Interviewer: The target is SsrA-binding protein from an Alphaproteobacteria bacterium: MSNIKKEPLEQIIIAKNKKAYFDYEILEEFEAGIMLAGSEVKSLRVNGCTIVDSHADLRSGAGTEELFLTNLQIPEYKGAKNFTHKPRRERKLLLHKREIRKLIGKIKLKGLTIIPLLIYFNHKGLVKITLGLGRGKNKADKREVIKEREWKRDKAREMKK

The starting design is a 79-residue minibinder: QDLFSDNEGESDEEFFRRVERYRFRRFKKRKKKGKADAERALRTMKVQKRVFLKMAKPEEKKKIKKTYKKYKKLVKKLQ

This is the structural model for those sequences.
């Protein structure tokens, strides 16, 4: 039994946005941390959260780009008697700067959207969120595609690389 | 009734299967299927498989992989 694999032993799923797979073509996924108050971590453990209405967006300010998760609803944690976090406050997502720069390029260049997919406790007990990069189905099919057909050689998506 | 929501009592593996079947039916019905269309479908399926393997119970993971392989073959046949 020298080959017993040690899996991430206990990822605890908090909430899922499985509907996103019907609404979007999700072409990439990536993981981010999330800045939380202690009461929010405790509430995630006991109450969970609502992720399906949330969205992630890039914010620019003072020469930095940051990624925020909006409209994530984490219920109040009643175990801390007088504590109140705002359930739907905005929360900073934790990514390396290099990864944020790559996201900016993909969003602007390819018209992709960041979609929250899954929030969970990882094997170290840290809260992580899985995000997708995708595009909405049937959104890009206005008449914008006709303009790209000026290239005339590539009606279909056969020019993949 | 909502094709895109969890059905009560549905496992993650059953949901994954339902989504893949729906996606394949739409792919099959497209009048034009270029190589880029098939590759985009395969890429999306691969991403979905990875995320579902992250969330599903261990005993469901084999079935998720099997469903992925089934629909991967079907998409490749139609390109």
């Amino acid at each position: 039994m020298s080959n017993i694999k040690k899996e991430p032993l206990e990822q605890i799923i908090i909430a899922k946005n499985k509907k996103a797979y019907f609404d979007y073509e999700i072409l990439e996924e990536f993981e981010a941390g999330i800045m939380l108050a202690g009461s929010e971590v405790k509430s995630l453990r006991v109450n969970g959260c609502t992720i399906v209405d949330s969205h992630a967006d890039l914010r620019s300010g003072a020469g930095t780009e940051e990624l925020f998760l909006t409209n994530l609803q984490i219920p109040e944690y009643k175990g801390a008697k007088n504590f109140t976090h705002k359930p739907r406050r905005e929360r900073k997502l934790l990514l390396h700067k290099r990864e944020i720069r790559k996201l900016i390029g993909k969003i602007k260049l390819k018209g992709l959207t960041i979609i929250p997919l899954l929030i969970y406790f990882n094997h170290k007990g840290l809260v992580k969120i899985t995000l997708g990069l995708g595009r909405g189905k049937n959104k890009a099919d206005k008449r914008e595609v006709i303009k790209e057909r000026e290239w005339k050689r590539d009606k279909a998506r056969e020019m993949k690389k | 009734q909502d094709l895109f929501s969890d059905n009560e009592g549905e496992s993650d593996e059953e949901f994954f299967r339902r989504v893949e079947r729906y996606r394949f039916r739409r792919f099959k019905k497209r009048k034009k299927k270029g190589k880029a269309d098939a590759e985009r479908a395969l890429r999306t399926m691969k991403v979905q498989k990875r995320v579902f393997l992250k969330m599903a119970k261990p005993e469901e993971k084999k079935k998720i992989k099997k469903t992925y392989k089934k629909y991967k073959k079907l998409v490749k046949k139609l390109q």

Where do they meet?

Designer: The binder's first two helices cover the target's helical Lys18, Tyr21 and Phe22 and a neighboring sheet, which offers acidic Glu25, Glu28 and Glu29 alongside hydrophobic Ile13, Leu27 and Leu118. All structures and binding outcomes here are computed, not measured.

Interviewer: Each step mutates the parent, the best binder so far. What does asparagine in place of Lys54 do?

Designer: It is predicted to weaken binding greatly. The lysine pairs with the target's Glu29, hydrogen-bonds to Thr130 and lies against Leu118. Asparagine, probably too short for this spot, only grazes the target's Ile13, and the binder shifts.

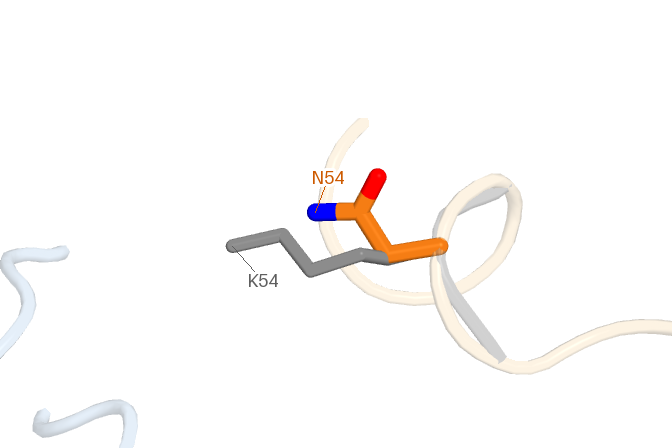
Asparagine in place of Lys54, with old side chains gray, new ones orange and target residues blue when near enough to draw, as none is here. The close-ups each come from a single predicted structure, whose polar contacts are dashed; only those that persist from model to model count as bonds in the text.

Interviewer: And histidine in place of Arg43, valine in place of Thr44 and leucine in place of Phe52?

Designer: Together they give a poorer predicted binder. Histidine drops the salt bridge to the target's Glu28, and leucine loses the target's Lys18 and Tyr21. Valine gains contact with its Glu25 as the pose moves. No single mutation can be blamed.

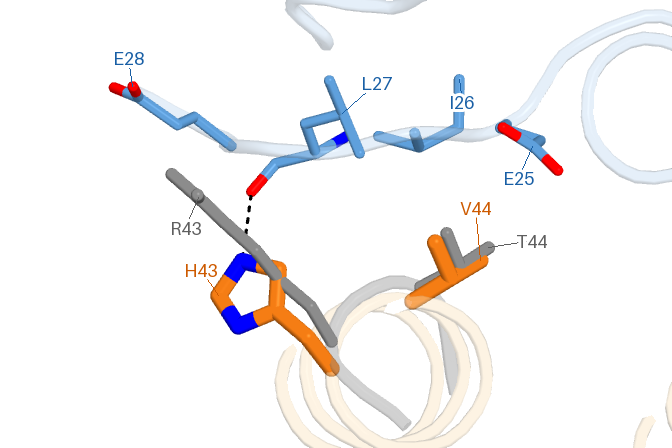
Valine in place of Thr44 and histidine in place of Arg43, beside target residues Glu25 to Glu28.

Interviewer: What about glutamate in place of Lys54?

Designer: A large predicted loss, with no reliable placement of the binder. Where lysine pairs with the target's Glu29, a second acid would plausibly be repelled.

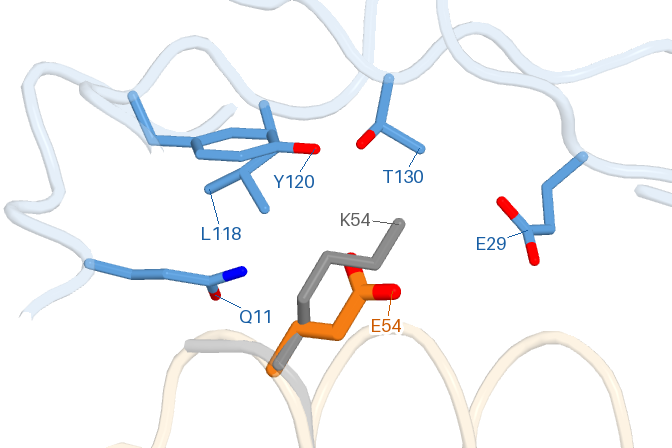
Glutamate in place of Lys54, near the target's Glu29, Leu118 and Thr130.

Interviewer: Lysine in place of Arg43?

Designer: Predicted binding is about level, so the parent stays. Lysine still touches the target's Leu27 but loses the hydrogen bond to its backbone and the salt bridge to Glu28, suggesting both are dispensable.

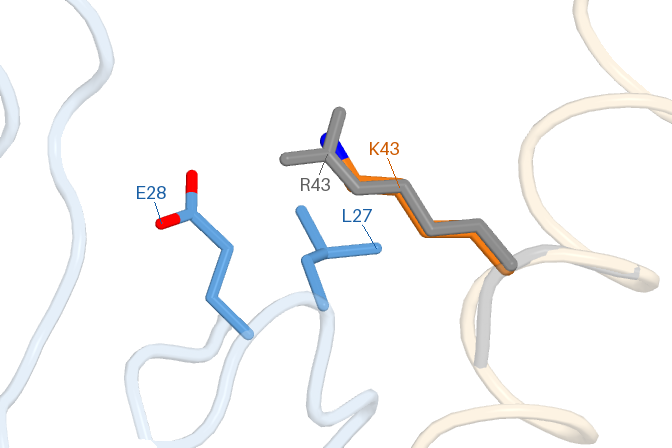
Lysine in place of Arg43, with the target's Leu27 and Glu28.

Interviewer: Asparagine in place of Asp37?

Designer: No real change is predicted, and it isn't kept. Neither side chain steadily touches the target, though the binder's Arg26 gains a salt bridge to the target's Asp141.

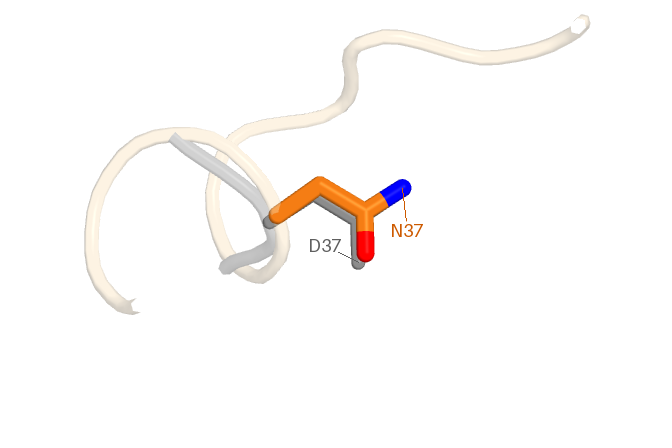
Asparagine in place of Asp37, with no target residue close by.

Interviewer: How does tyrosine in place of Asp6 fare?

Designer: It is computed to be highly unfavorable, leaving the pose uncertain. This loop aspartate pairs with the target's Lys18, and a bulky neutral ring cannot supply that charge, which may explain it.

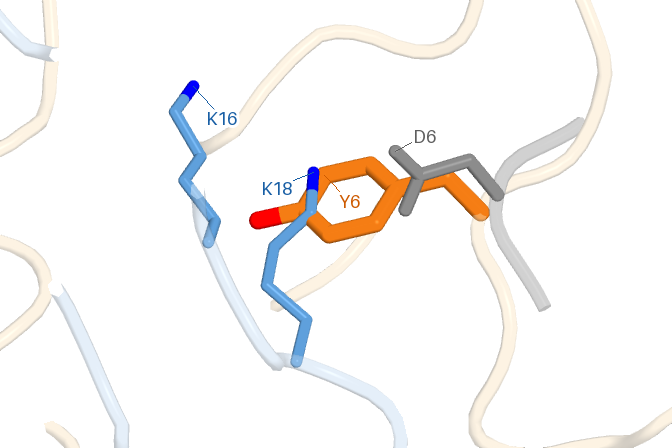
Tyrosine in place of Asp6, near the target's Lys16 and Lys18.

Interviewer: Lysine in place of Pro58?

Designer: That is a better predicted binder, and it becomes the parent. Neither residue, in the third helix, holds a target contact, so the effect seems indirect. The pose shifts: the binder's Arg23 hydrogen-bonds to the backbone of target Tyr21, and its Arg26 pairs with target Asp141. Meanwhile the binder's Phe52 and Met55 leave target Lys18, and its Val51 leaves target Tyr21.

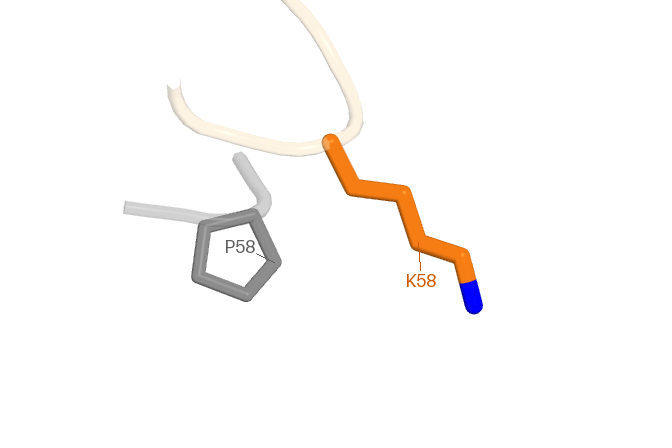
Lysine in place of Pro58, with no target residue in range.

Interviewer: Then leucine in place of Arg23?

Designer: It is predicted to diminish binding sharply, and no dependable pose emerges. Leucine's side chain cannot donate arginine's hydrogen bond to the backbone of target Tyr21, a likely anchor.

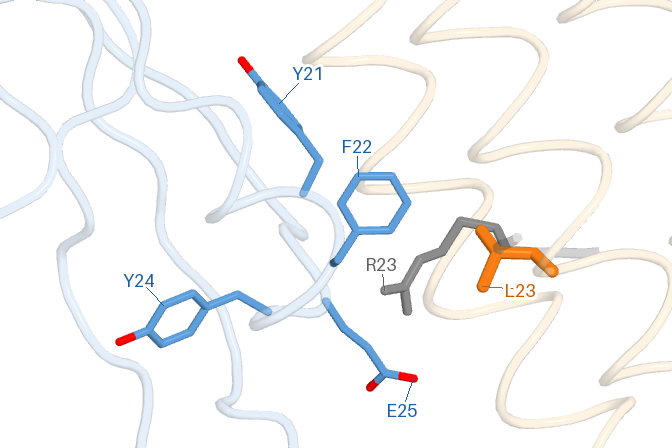
Leucine in place of Arg23, by the target's Tyr21, Phe22 and Tyr24.

Interviewer: Leucine in place of Met55?

Designer: The prediction hardly moves, and methionine stays. Both nestle against the target's Ile13, Lys16 and Leu118, so either hydrophobic side chain seems to serve. The binder's Arg26 loses its salt bridge at no evident cost.

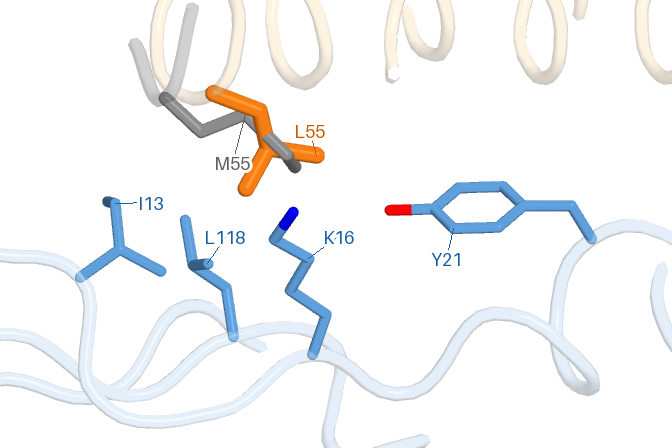
Leucine in place of Met55, among the target's Ile13, Lys16 and Leu118.

Interviewer: Take lysine in place of Tyr22, tyrosine in place of Thr44 and lysine in place of Val51.

Designer: The set is a far poorer predicted binder, without a trustworthy pose. The original residues rest against the target's Phe22, Glu25 and Glu29, respectively. Added charge or bulk could spoil that fit, but the effects can't be separated.

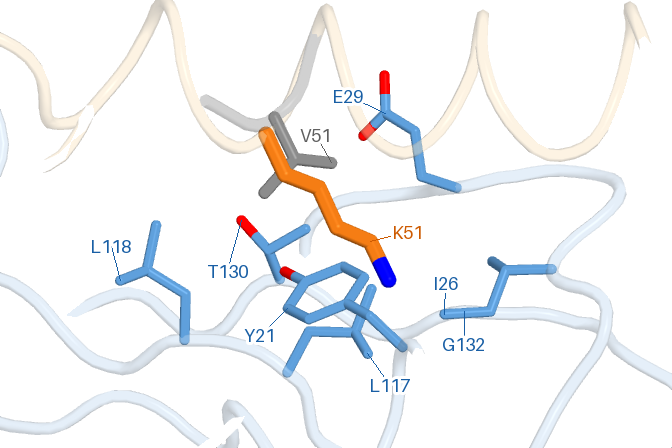
Lysine in place of Val51, near the target's Tyr21, Glu29 and Leu118.

Interviewer: Methionine in place of Phe52?

Designer: A steep predicted loss. Methionine still touches the target's Tyr21, as the binder's Val51 now does, while the binder's Met55 loses target Ile13. These contacts hardly explain so large a drop; perhaps a rigid ring suits Tyr21 better.

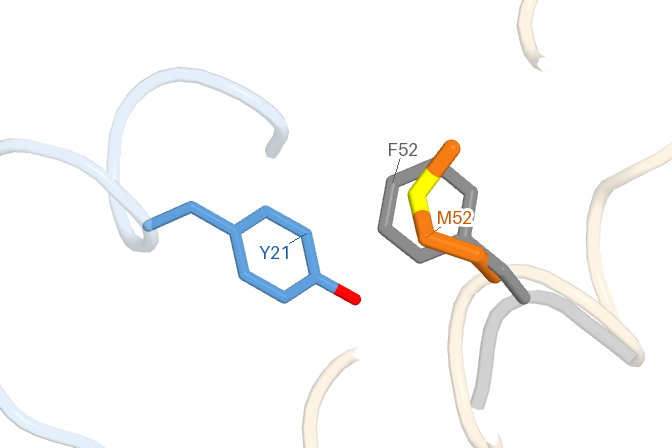
Methionine in place of Phe52, against the target's Tyr21.

Interviewer: What of isoleucine in place of Val19, isoleucine in place of Val47 and lysine in place of Met55?

Designer: They are computed to be strongly unfavorable, and the binder finds no convincing position. In the parent, Val19 meets the target's Tyr21 and Phe22, and Val47 its stretch from Ile26 to Glu29. Larger residues might crowd these sites, or lysine might be repelled by the target's Lys16.

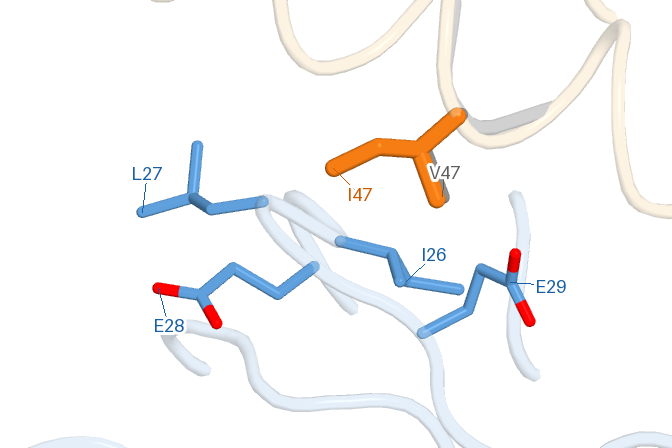
Isoleucine in place of Val47, over target residues Ile26 to Glu29.

Interviewer: Phenylalanine in place of Lys54?

Designer: It is predicted to strengthen binding and is carried forward. Lysine's links to the target's Glu29 and Thr130 go, but the ring keeps contact with Leu118 and Tyr120 and adds Gln11, where a backbone hydrogen bond also forms. Given asparagine and glutamate earlier, covering this patch with nonpolar surface appears to matter more than the salt bridge.

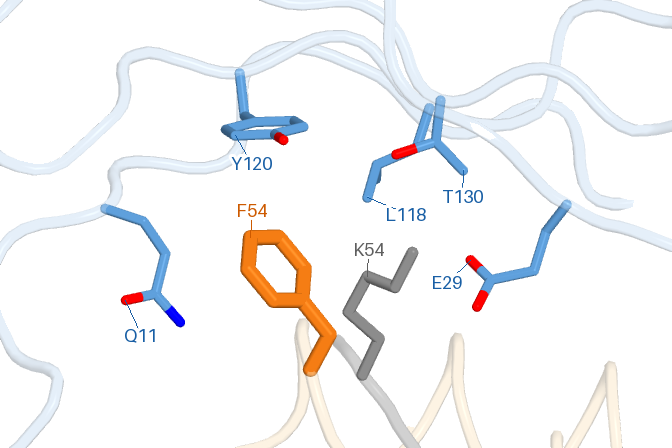
Phenylalanine in place of Lys54, amid the target's Gln11, Glu29, Leu118, Tyr120 and Thr130.

Interviewer: Histidine in place of Tyr22?

Designer: Predicted binding weakens considerably. Histidine still touches the target's Phe22 but lacks tyrosine's hydrogen bond to that residue's backbone, perhaps through shorter reach. The binder's Arg26 also ends up near the target's like-charged Lys137.

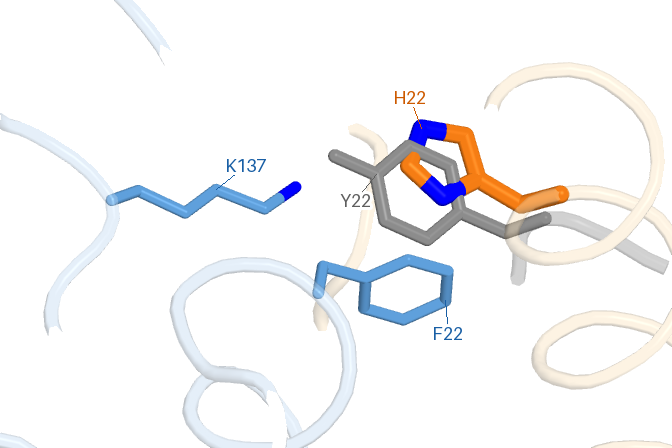
Histidine in place of Tyr22, with the target's Phe22 and Lys137.

Interviewer: And leucine in place of Arg23 on this parent?

Designer: Again a large predicted loss. The binder shifts, and leucine makes no lasting target contact, reinforcing the case for arginine's hydrogen bond to the backbone of target Tyr21.

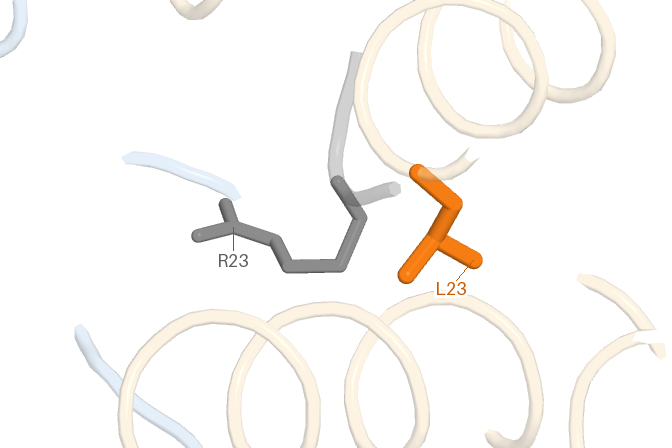
Leucine in place of Arg23, with no target residue near enough to show.

Interviewer: Aspartate in place of Gln1?

Designer: It is computed to be roughly neutral and isn't adopted. Neither residue at the binder's tip engages the target consistently.

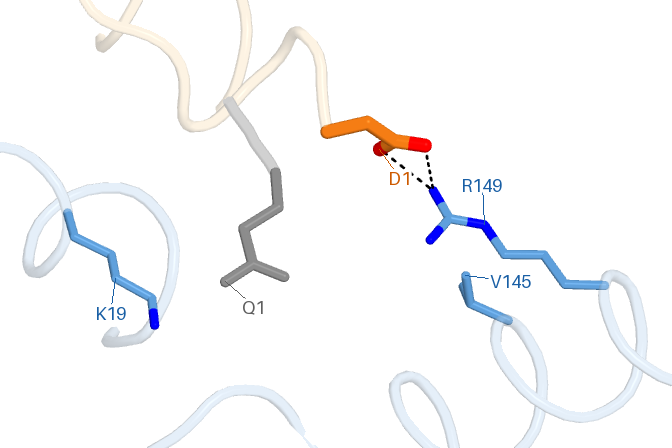
Aspartate in place of Gln1, with the target's Lys19, Val145 and Arg149.

Interviewer: How about tyrosine in place of Phe15, tryptophan in place of Arg18 and aspartate in place of Phe52?

Designer: They are predicted to diminish binding severely, with no settled pose. The parent's Phe15 touches the target's Lys18, Tyr21 and Phe22, while its Arg18 just brushes Phe22. Swapping the ring beside target Tyr21 for aspartate is one plausible cause, though nothing isolates it.

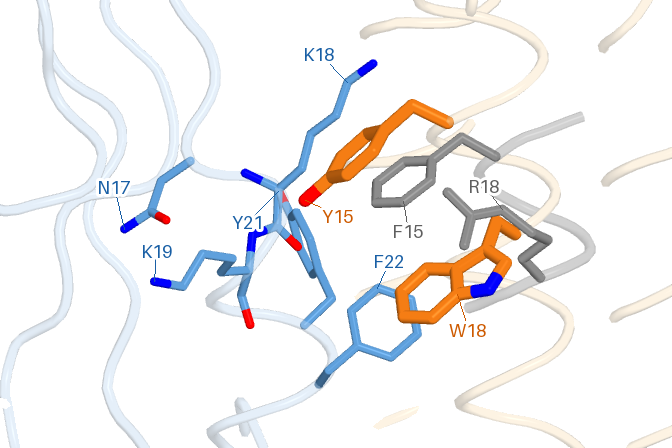
Tyrosine in place of Phe15 and tryptophan in place of Arg18, near the target's Lys18, Tyr21 and Phe22.

Interviewer: Tyrosine in place of Phe4, alanine in place of Arg30 and aspartate in place of Val47?

Designer: A much poorer predicted binder, whose placement is unresolved. The parent's Phe4 leans on target Phe22, and its Arg30 pairs with target Glu25. Alanine removes that pairing, and aspartate would face the target's acidic Glu28 and Glu29. Any of the three could contribute.

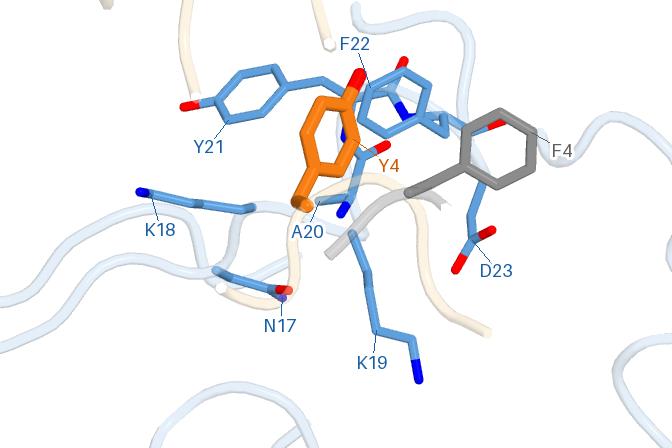
Tyrosine in place of Phe4, near target residues Asn17 to Asp23.

Interviewer: Leucine in place of Phe15, serine in place of Thr44 and asparagine in place of Gln48?

Designer: A predicted gain, and all three are kept. Leucine holds the target's Lys18 and Phe22 but releases Tyr21, which asparagine touches as glutamine does. Serine trades contact with target Glu25 for a hydrogen bond to the backbone of Ile26. The binder's Arg23 also takes over from its Tyr22 in bonding to target Phe22's backbone. Smaller side chains may let the helices settle better, but the credit belongs to the set.

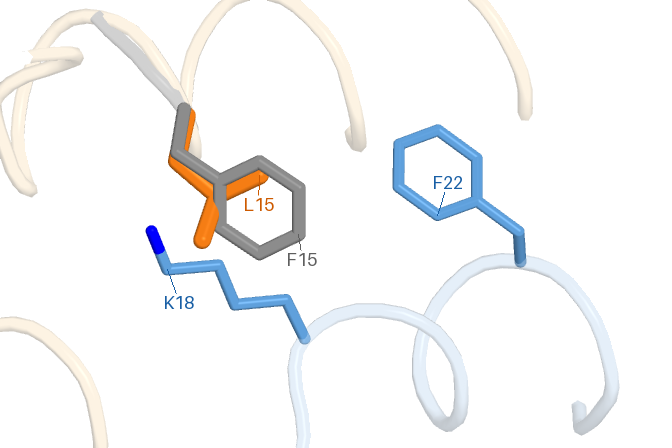
Leucine in place of Phe15, beside the target's Lys18 and Phe22.

Interviewer: Which design comes out best overall?

Designer: That one, with Leu15, Ser44, Asn48, Phe54 and Lys58. It is a far better predicted binder than the start, with a confidently modeled interface: QDLFSDNEGESDEELFRRVERYRFRRFKKRKKKGKADAERALRSMKVNKRVFLFMAKKEEKKKIKKTYKKYKKLVKKLQ

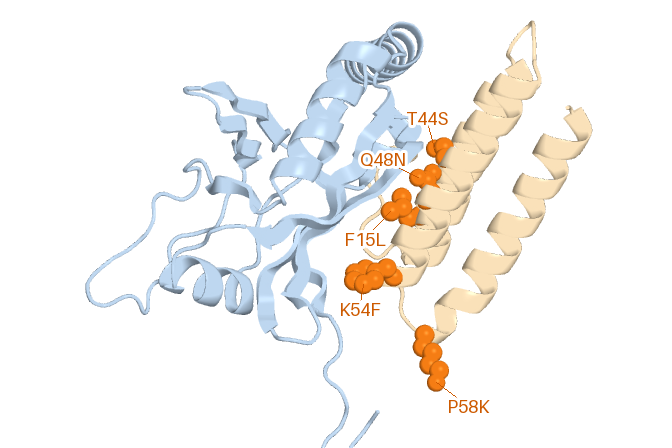
The final complex, with the target pale blue, the binder pale orange and mutated side chains as orange spheres.

Interviewer: So what does this target want from a binder?

Designer: The predictions favor nonpolar cover for the target's Tyr21 and Phe22, from the binder's Leu15, Val19, Tyr22 and Phe52, with Arg23 bonding to the nearby target backbone. Around the target's Leu118, they favor phenylalanine at binder position 54 and methionine or leucine at 55. Along the target's acidic strand, the best design sets a compact Val47, a hydrogen-bonding Ser44 and salt bridges from Arg40, Arg43 and Arg50, though lysine serves at 43. Away from the interface, lysine is favored over proline at 58.

They argue against asparagine or glutamate at binder position 54, leucine at 23, histidine at 22, methionine at 52 and, in the starting design, tyrosine at 6. Charges at 47, 51, 52 or 55 also look risky, but that evidence comes only from combined mutations.